Let's begin with the two chains. The target is a GNAT-family acetyltransferase from Gammaproteobacteria, and the sequence shown may be only one domain of it.

Target sequence: MEYRLARENELEALAVLFHEYRSTSISLDNLASLSDSEAWLKARFKHQDAVFILALEETKIVGFITLYQGFSSVSLEKYWILNDLYVRVSVRGKGCAKELMVFAHAYAVETGAKGIELETGEHNLIAQSLYDGLGYVENSHYKHYFWHAKENEDEED

The binder is a minibinder of 82 residues, and this is the starting design: RERRTRREREEERERRIAAALERLLAFFLRLVSNELRASASGEGRRGGGGFTLADLLSYLRIFASFVPNIFEREEREAEAEQ

Enzymes of this family typically move an acetyl group from acetyl-CoA onto a substrate. The binder's site is mostly one target helix, from Lys98 to Thr111, with Tyr3 and Leu5 on neighbouring strands. It is a mixed surface: Val102, Phe103, Ala106 and Val109 offer apolar contact, while Glu99 and Glu110 bring negative charge and Lys98 positive charge.

Two binder helices cover it. On helix 1, Leu24, Phe27, Phe28 and Leu31 make apolar contacts, and Glu35 pairs with the target's Lys98. On helix 2, Ser58 hydrogen-bonds to Glu99, Tyr59, Ile62 and Phe66 cover the middle, Ile70 rests against Glu110, and Arg73 forms a salt bridge with Glu110. Everything here is computed, not measured: the structures are models, and each change in binding is a structure prediction model's rating of that variant's interface.

The first mutant is Leu24Lys + Arg30Met, both on helix 1. It is predicted to bind far worse, so the starting design remains the parent. In the parent, Leu24 sits against the target's Ala106, while Arg30 has no steady partner. The mutant has no reliable modelled placement, so its new contacts can't be read. A charged lysine probably suits the apolar spot at Ala106 poorly, though the pair doesn't tell us which replacement does the damage.

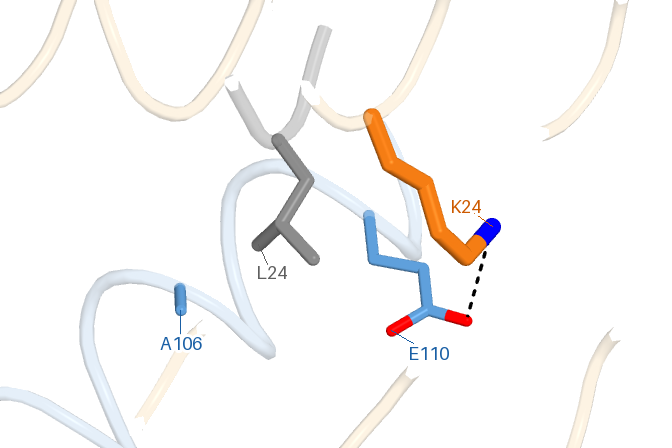
Leu24Lys beside the target's Ala106 and Glu110, with the old side chain in gray, the new one in orange and the target's residues in blue. Dashes in these pictures mark polar contacts in a single prediction; the text counts only contacts that most of the models share.

Next comes Arg23Tyr, also on helix 1. Predicted binding is about the same, and the parent is kept. Arg23 only grazes the target's Val109 and Glu110; Tyr23 settles against Val109, and the binder's Leu24 now reaches Val109 too. The likely reading is that an aromatic ring makes up in apolar contact for the charge it gives away.

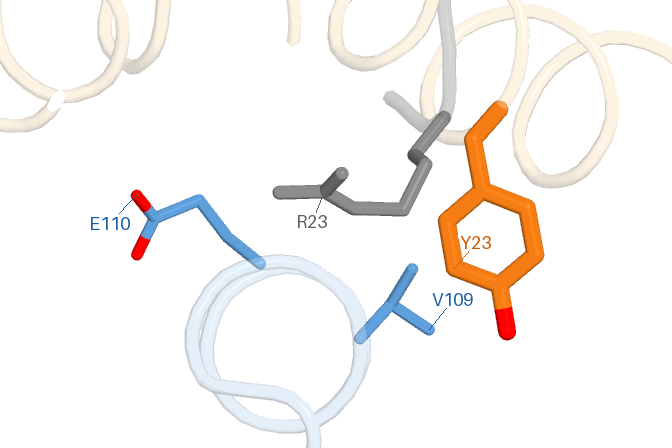
Arg23Tyr next to the target's Val109 and Glu110.

Now a triple: Phe28Glu + Glu35Asp on helix 1, with Tyr59Ile on helix 2. This mutant is a far poorer predicted binder, and the parent stands. Before the change, Phe28 lies on the target's Ala106, Glu35 pairs with Lys98, and Tyr59 covers Val102. Afterwards the model offers no dependable arrangement. Placing a negative charge where Phe28 meets Ala106 is a plausible cause, but three replacements arrive together and none can be singled out.

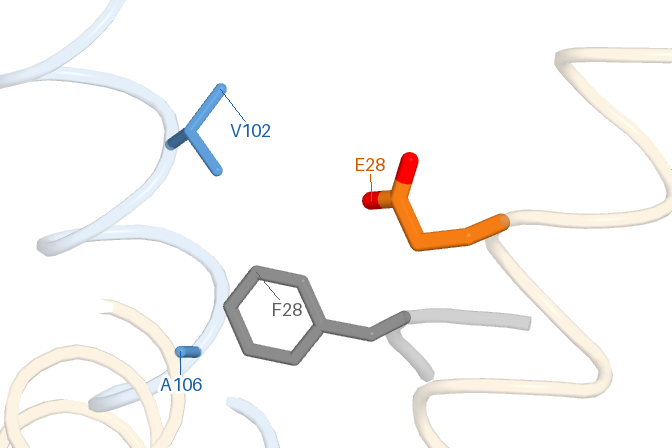
Phe28Glu laid onto the parent's pose, near the target's Val102 and Ala106.

A single replacement follows, Ile62Asp, in the middle of helix 2. It is predicted to destabilize the complex severely, and we go back to the parent. Ile62 packs against the target's Tyr3 and Phe103, and with aspartate the modelled interface is no longer trustworthy. Here the effect belongs to one residue: a small, charged side chain presumably cannot replace isoleucine's apolar contact with those two rings.

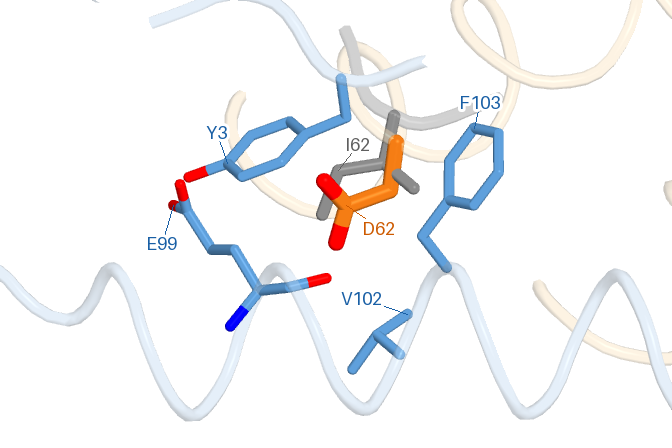
Ile62Asp laid onto the parent's pose, with the target's Tyr3, Glu99, Val102 and Phe103.

The next mutant is Arg30Glu + Glu35Pro, both on helix 1. It is predicted to bind worse, and the parent does not change. Arg30 has no steady contact to lose, whereas Glu35 has its salt bridge with the target's Lys98. Proline carries no charge and tends to disrupt helices, which may explain the loss. Still, the pose is uncertain and Arg30Glu could contribute.

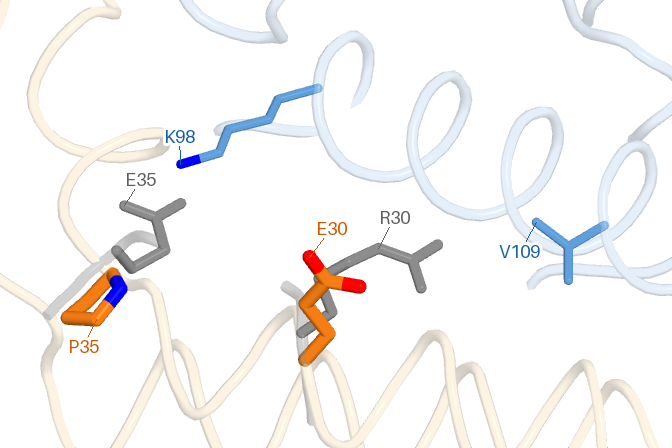
Arg30Glu and Glu35Pro, shown with the target's Lys98 and Val109.

Consider Glu35Trp + Ile62Glu + Ile70Lys, one on helix 1 and two on helix 2. Predicted binding falls a long way, so the parent holds. Glu35 gives up its charge partner, Lys98; Ile62 leaves the target's Tyr3 and Phe103; Ile70 leaves Glu110. No confident new contacts replace them. Glutamate at 62 puts a charge on the same apolar patch as aspartate did, a likely contributor, but the other two replacements can't be cleared.

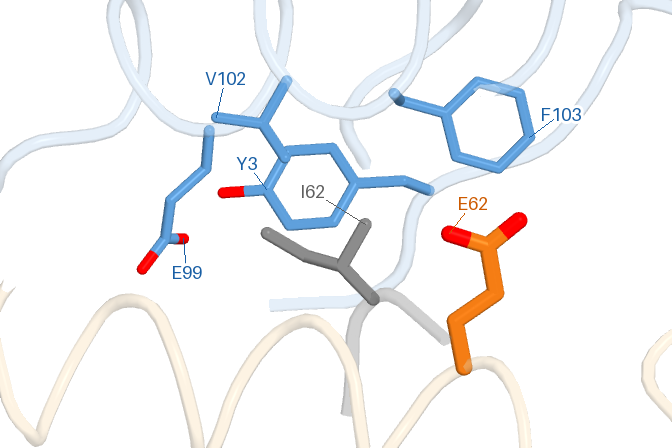
Ile62Glu laid onto the parent's pose, around the target's Tyr3, Glu99, Val102 and Phe103.

Arg45Asn + Arg73Leu pairs a loop residue with one near the end of helix 2. The mutant is predicted to bind about as well as the parent, which we keep. Arg73 loses both its salt bridge with the target's Glu110 and its hydrogen bond to that residue's backbone, and Leu73 finds no steady partner. Ile70 also lets go of Glu110. Asn45, by contrast, gains contact with the target's Gly133. Whether that gain offsets the losses, the contacts alone don't settle.

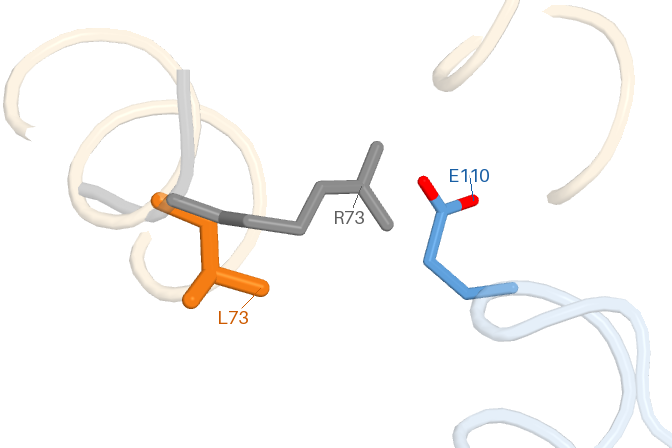
Arg73Leu facing the target's Glu110.

Glu35Asp now appears by itself on helix 1. No real change in binding is predicted, and the parent stays. Aspartate keeps the charge but is one carbon shorter, which probably explains why the salt bridge to the target's Lys98 disappears. Elsewhere, the binder's Ser65 touches Tyr3 and Glu72 pairs with the target's Arg7, while Arg73 loses its backbone hydrogen bond at Glu110. In this setting, the Lys98 pairing looks dispensable.

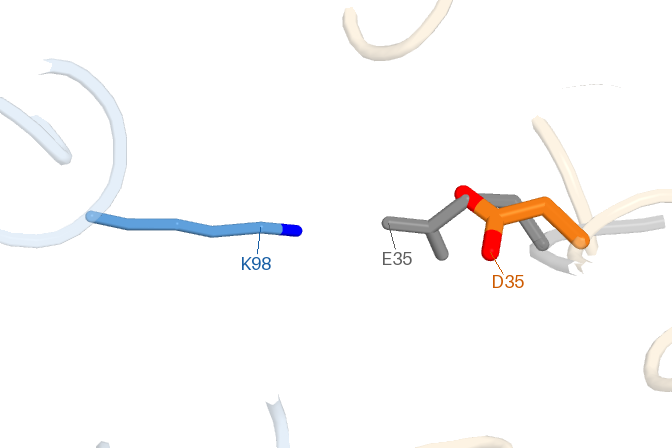
Glu35Asp and the target's Lys98.

On helix 2, the next replacement is Ile70Val. This one is a better predicted binder, and it becomes the new parent. Val70 still rests against the target's Glu110, as Ile70 did, and the binder's Leu24 now reaches Glu110 as well. Perhaps the smaller side chain lets the helices settle slightly differently, but the contact list shows only a modest difference.

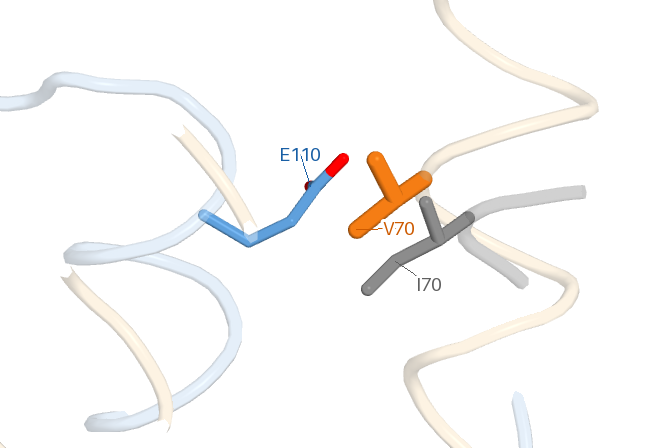
Ile70Val against the target's Glu110.

With Val70 in place, we take Phe27Ser + Ser58Tyr + Ile62Lys. The mutant is predicted to destabilize the complex strongly, and the Val70 parent is retained. Phe27 had covered the target's Val102, His105, Ala106 and Val109; Ser58 had hydrogen-bonded to Glu99; Ile62 had touched Tyr3, Glu99, Val102 and Phe103. The mutant's placement is unclear. Serine is much smaller than phenylalanine and lysine is charged, so lost apolar contact is a reasonable suspicion, with no way to divide the blame.

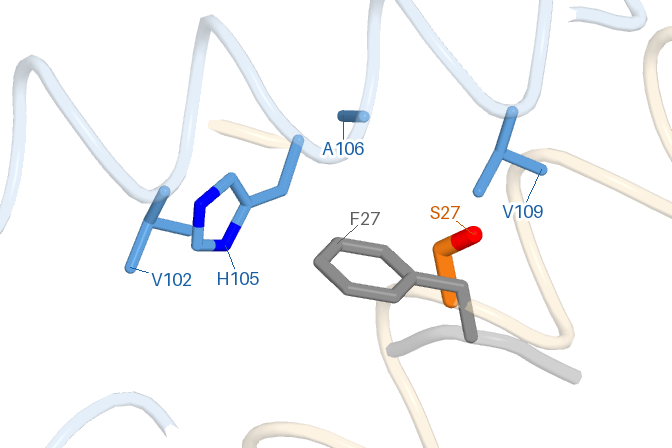
Phe27Ser laid onto the parent's pose, with the target's Val102, His105, Ala106 and Val109.

Then comes Ile62Met + Phe66Leu, one helical turn apart on helix 2. The pair is predicted to stabilize the complex by a large margin, and both replacements join Val70 in the new parent. Met62 keeps all four of Ile62's target contacts: Tyr3, Glu99, Val102 and Phe103. Leu66 keeps Phe103, Ala106 and Tyr107 but drops Glu110. Around them, the side chain of the binder's Arg23 now hydrogen-bonds to the backbone of Val109 and Glu110, and that of Ser65 to the backbone of Tyr3; Phe27 and Leu31 lose Val102. Flexible apolar side chains may fit this patch well, though the two effects are not separated.

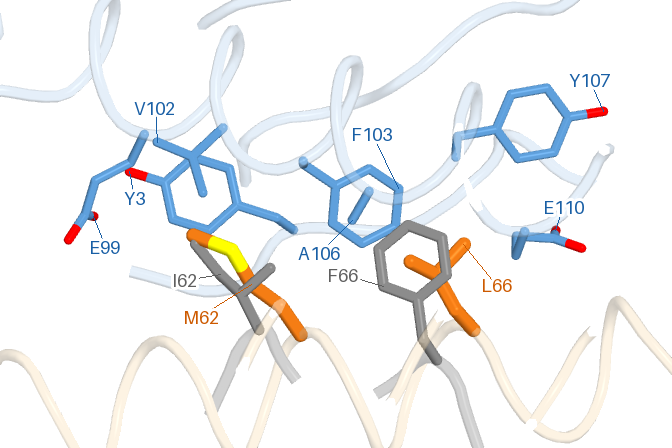
Ile62Met and Phe66Leu over the target's Tyr3, Glu99, Val102, Phe103, Ala106, Tyr107 and Glu110.

Ser58Tyr + Asn69Val + Arg73His changes three positions along helix 2. Predicted binding is far worse, and the parent is unchanged. In the parent, Ser58 hydrogen-bonds to the target's Glu99, Asn69 lies against Leu5, and Arg73 pairs with Glu110 and touches Thr111. None of the new side chains has a reliable modelled position. Weaker charge pairing at 73 is one possible reason, since histidine is often neutral, but the three changes are tangled together.

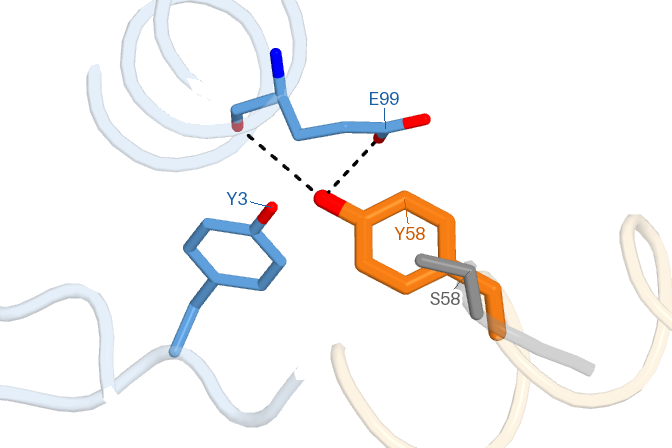
Ser58Tyr near the target's Tyr3 and Glu99.

The next mutant is Leu31Phe on helix 1 with Ser58Arg + Val70Ile on helix 2, the last restoring the original isoleucine. It is a better predicted binder and the new parent, carrying all three along with Met62 and Leu66. Phe31 packs on the target's Val102, which Leu31 only grazed. Arg58 trades a hydrogen bond to Glu99 for a salt bridge, while Ile70 keeps Val70's contact with Glu110. The binder's Tyr59 gains a hydrogen bond to Glu99, though Phe28 loses Ala106 and Ser65 loses its bond to Tyr3. Opposite charge at Glu99 is a sensible explanation for part of the gain, but not a proven one.

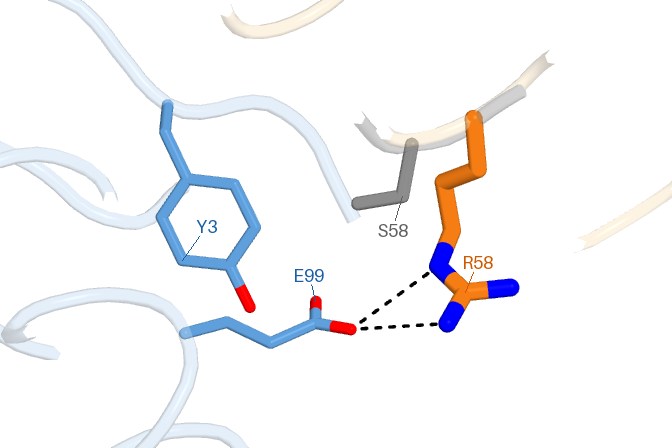
Ser58Arg with the target's Tyr3 and Glu99.

From there, Ala20Ser + Arg23Asn + Tyr59Arg is predicted to bind worse, so the parent remains. Ser20 gains a hydrogen bond to the backbone of the target's Glu110. Asn23, however, keeps only Val109, losing Arg23's backbone hydrogen bonds and its contacts with Glu110 and Gly112. Arg59 forms a salt bridge with Glu99 but gives up Tyr59's contact with Val102. Asparagine's shorter reach probably matters at 23, yet the cost can't be assigned to one position.

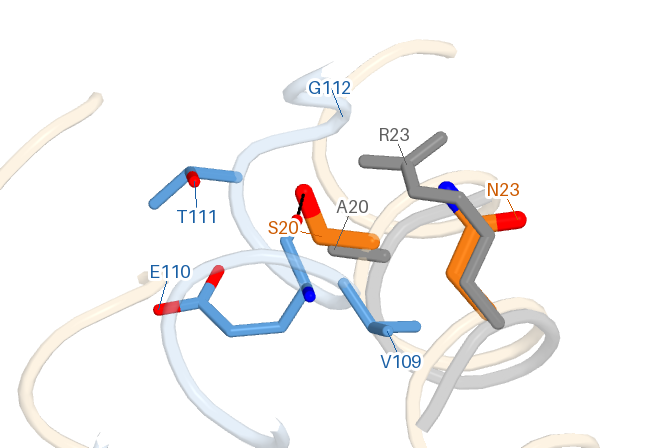
Ala20Ser and Arg23Asn by the target's Val109, Glu110, Thr111 and Gly112.

Ser41Ala + Arg46Asn + Pro68Glu touches the end of helix 1, the loop and helix 2. Predicted binding barely moves, and the parent is kept. None of the original three residues has a steady target contact, and only Glu68 gains one, a faint touch on the target's Arg7. That peripheral placement fits the flat result. Nearby, Asn69 gains a hydrogen bond to Glu110, while Phe63 loses Val102 and Ala106.

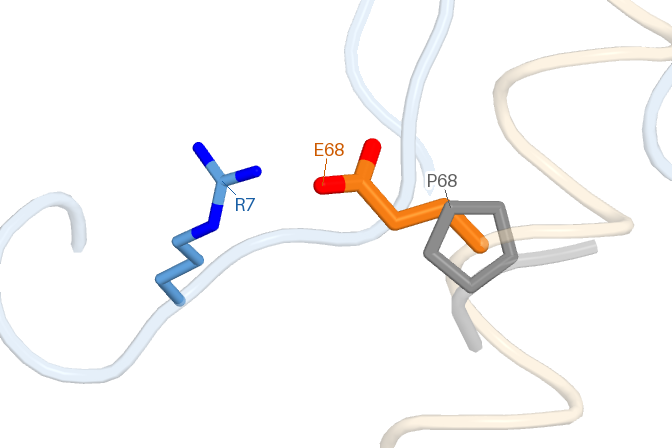
Pro68Glu and the target's Arg7.

Now Glu35Met + Ile70Val + Arg73Asp. This mutant is a poorer predicted binder, and the parent stands. Met35 loses a marginal contact with the target's Lys98, and Val70 still meets Glu110. Asp73 replaces a salt bridge with a negative charge close to negative Glu110. That repulsion is a likely part of the loss, though the replacements were not tested apart.

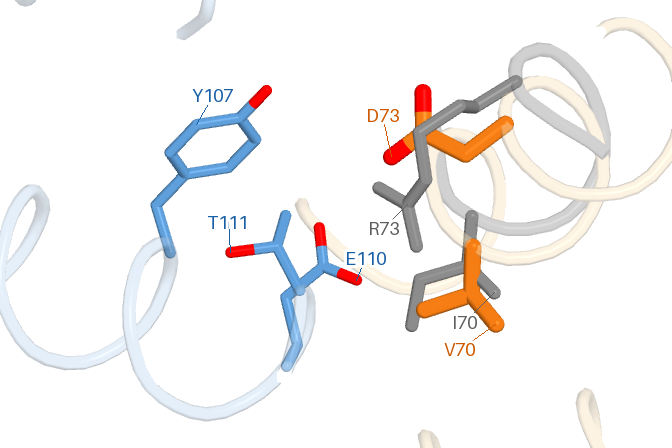
Ile70Val and Arg73Asp near the target's Tyr107, Glu110 and Thr111.

So the parent from the Leu31Phe + Ser58Arg + Val70Ile mutant is the overall best, predicted to bind far better than the starting design. It differs from the start by Leu31Phe, Ser58Arg, Ile62Met and Phe66Leu; position 70 is isoleucine once more.

Final sequence: RERRTRREREEERERRIAAALERLLAFFLRFVSNELRASASGEGRRGGGGFTLADLLRYLRMFASLVPNIFEREEREAEAEQ

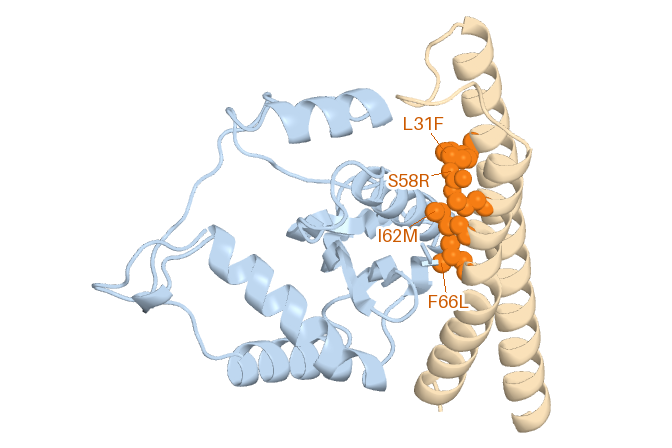
The whole final complex, with the target in pale blue, the binder in pale orange and the side chains that differ from the start as orange spheres.

What does this target want from a binder? The predictions favor an apolar core along its central helix. Position 62 is the clearest case: it should be apolar, with methionine present in a strongly improved pair, and aspartate alone is very damaging. Leucine at 66 belongs to that same improved pair. Leu24, Phe27 and Phe28 also look best left apolar, and phenylalanine at 31 appears in a favorable combination, but none of these four was isolated.

Around that core, the predictions favor positive charge facing the target's glutamates. Arg58 pairs with Glu99, and Arg73 with Glu110. At 73, aspartate is the replacement to avoid on charge grounds, though leucine came with little net change, so the salt bridge may not be essential. At 23, arginine or tyrosine seems workable, while asparagine is doubtful. Tyr59 is worth keeping, since both mutants that replaced it fared worse, in company with other changes.

Position 70 wants a modest apolar side chain; the choice between valine and isoleucine seems to depend on its surroundings. At 35, exact pairing with Lys98 seems unnecessary, since aspartate alone changes little, but proline is a risk. Above all, keep charge out of the apolar center, and place it where the target offers its opposite.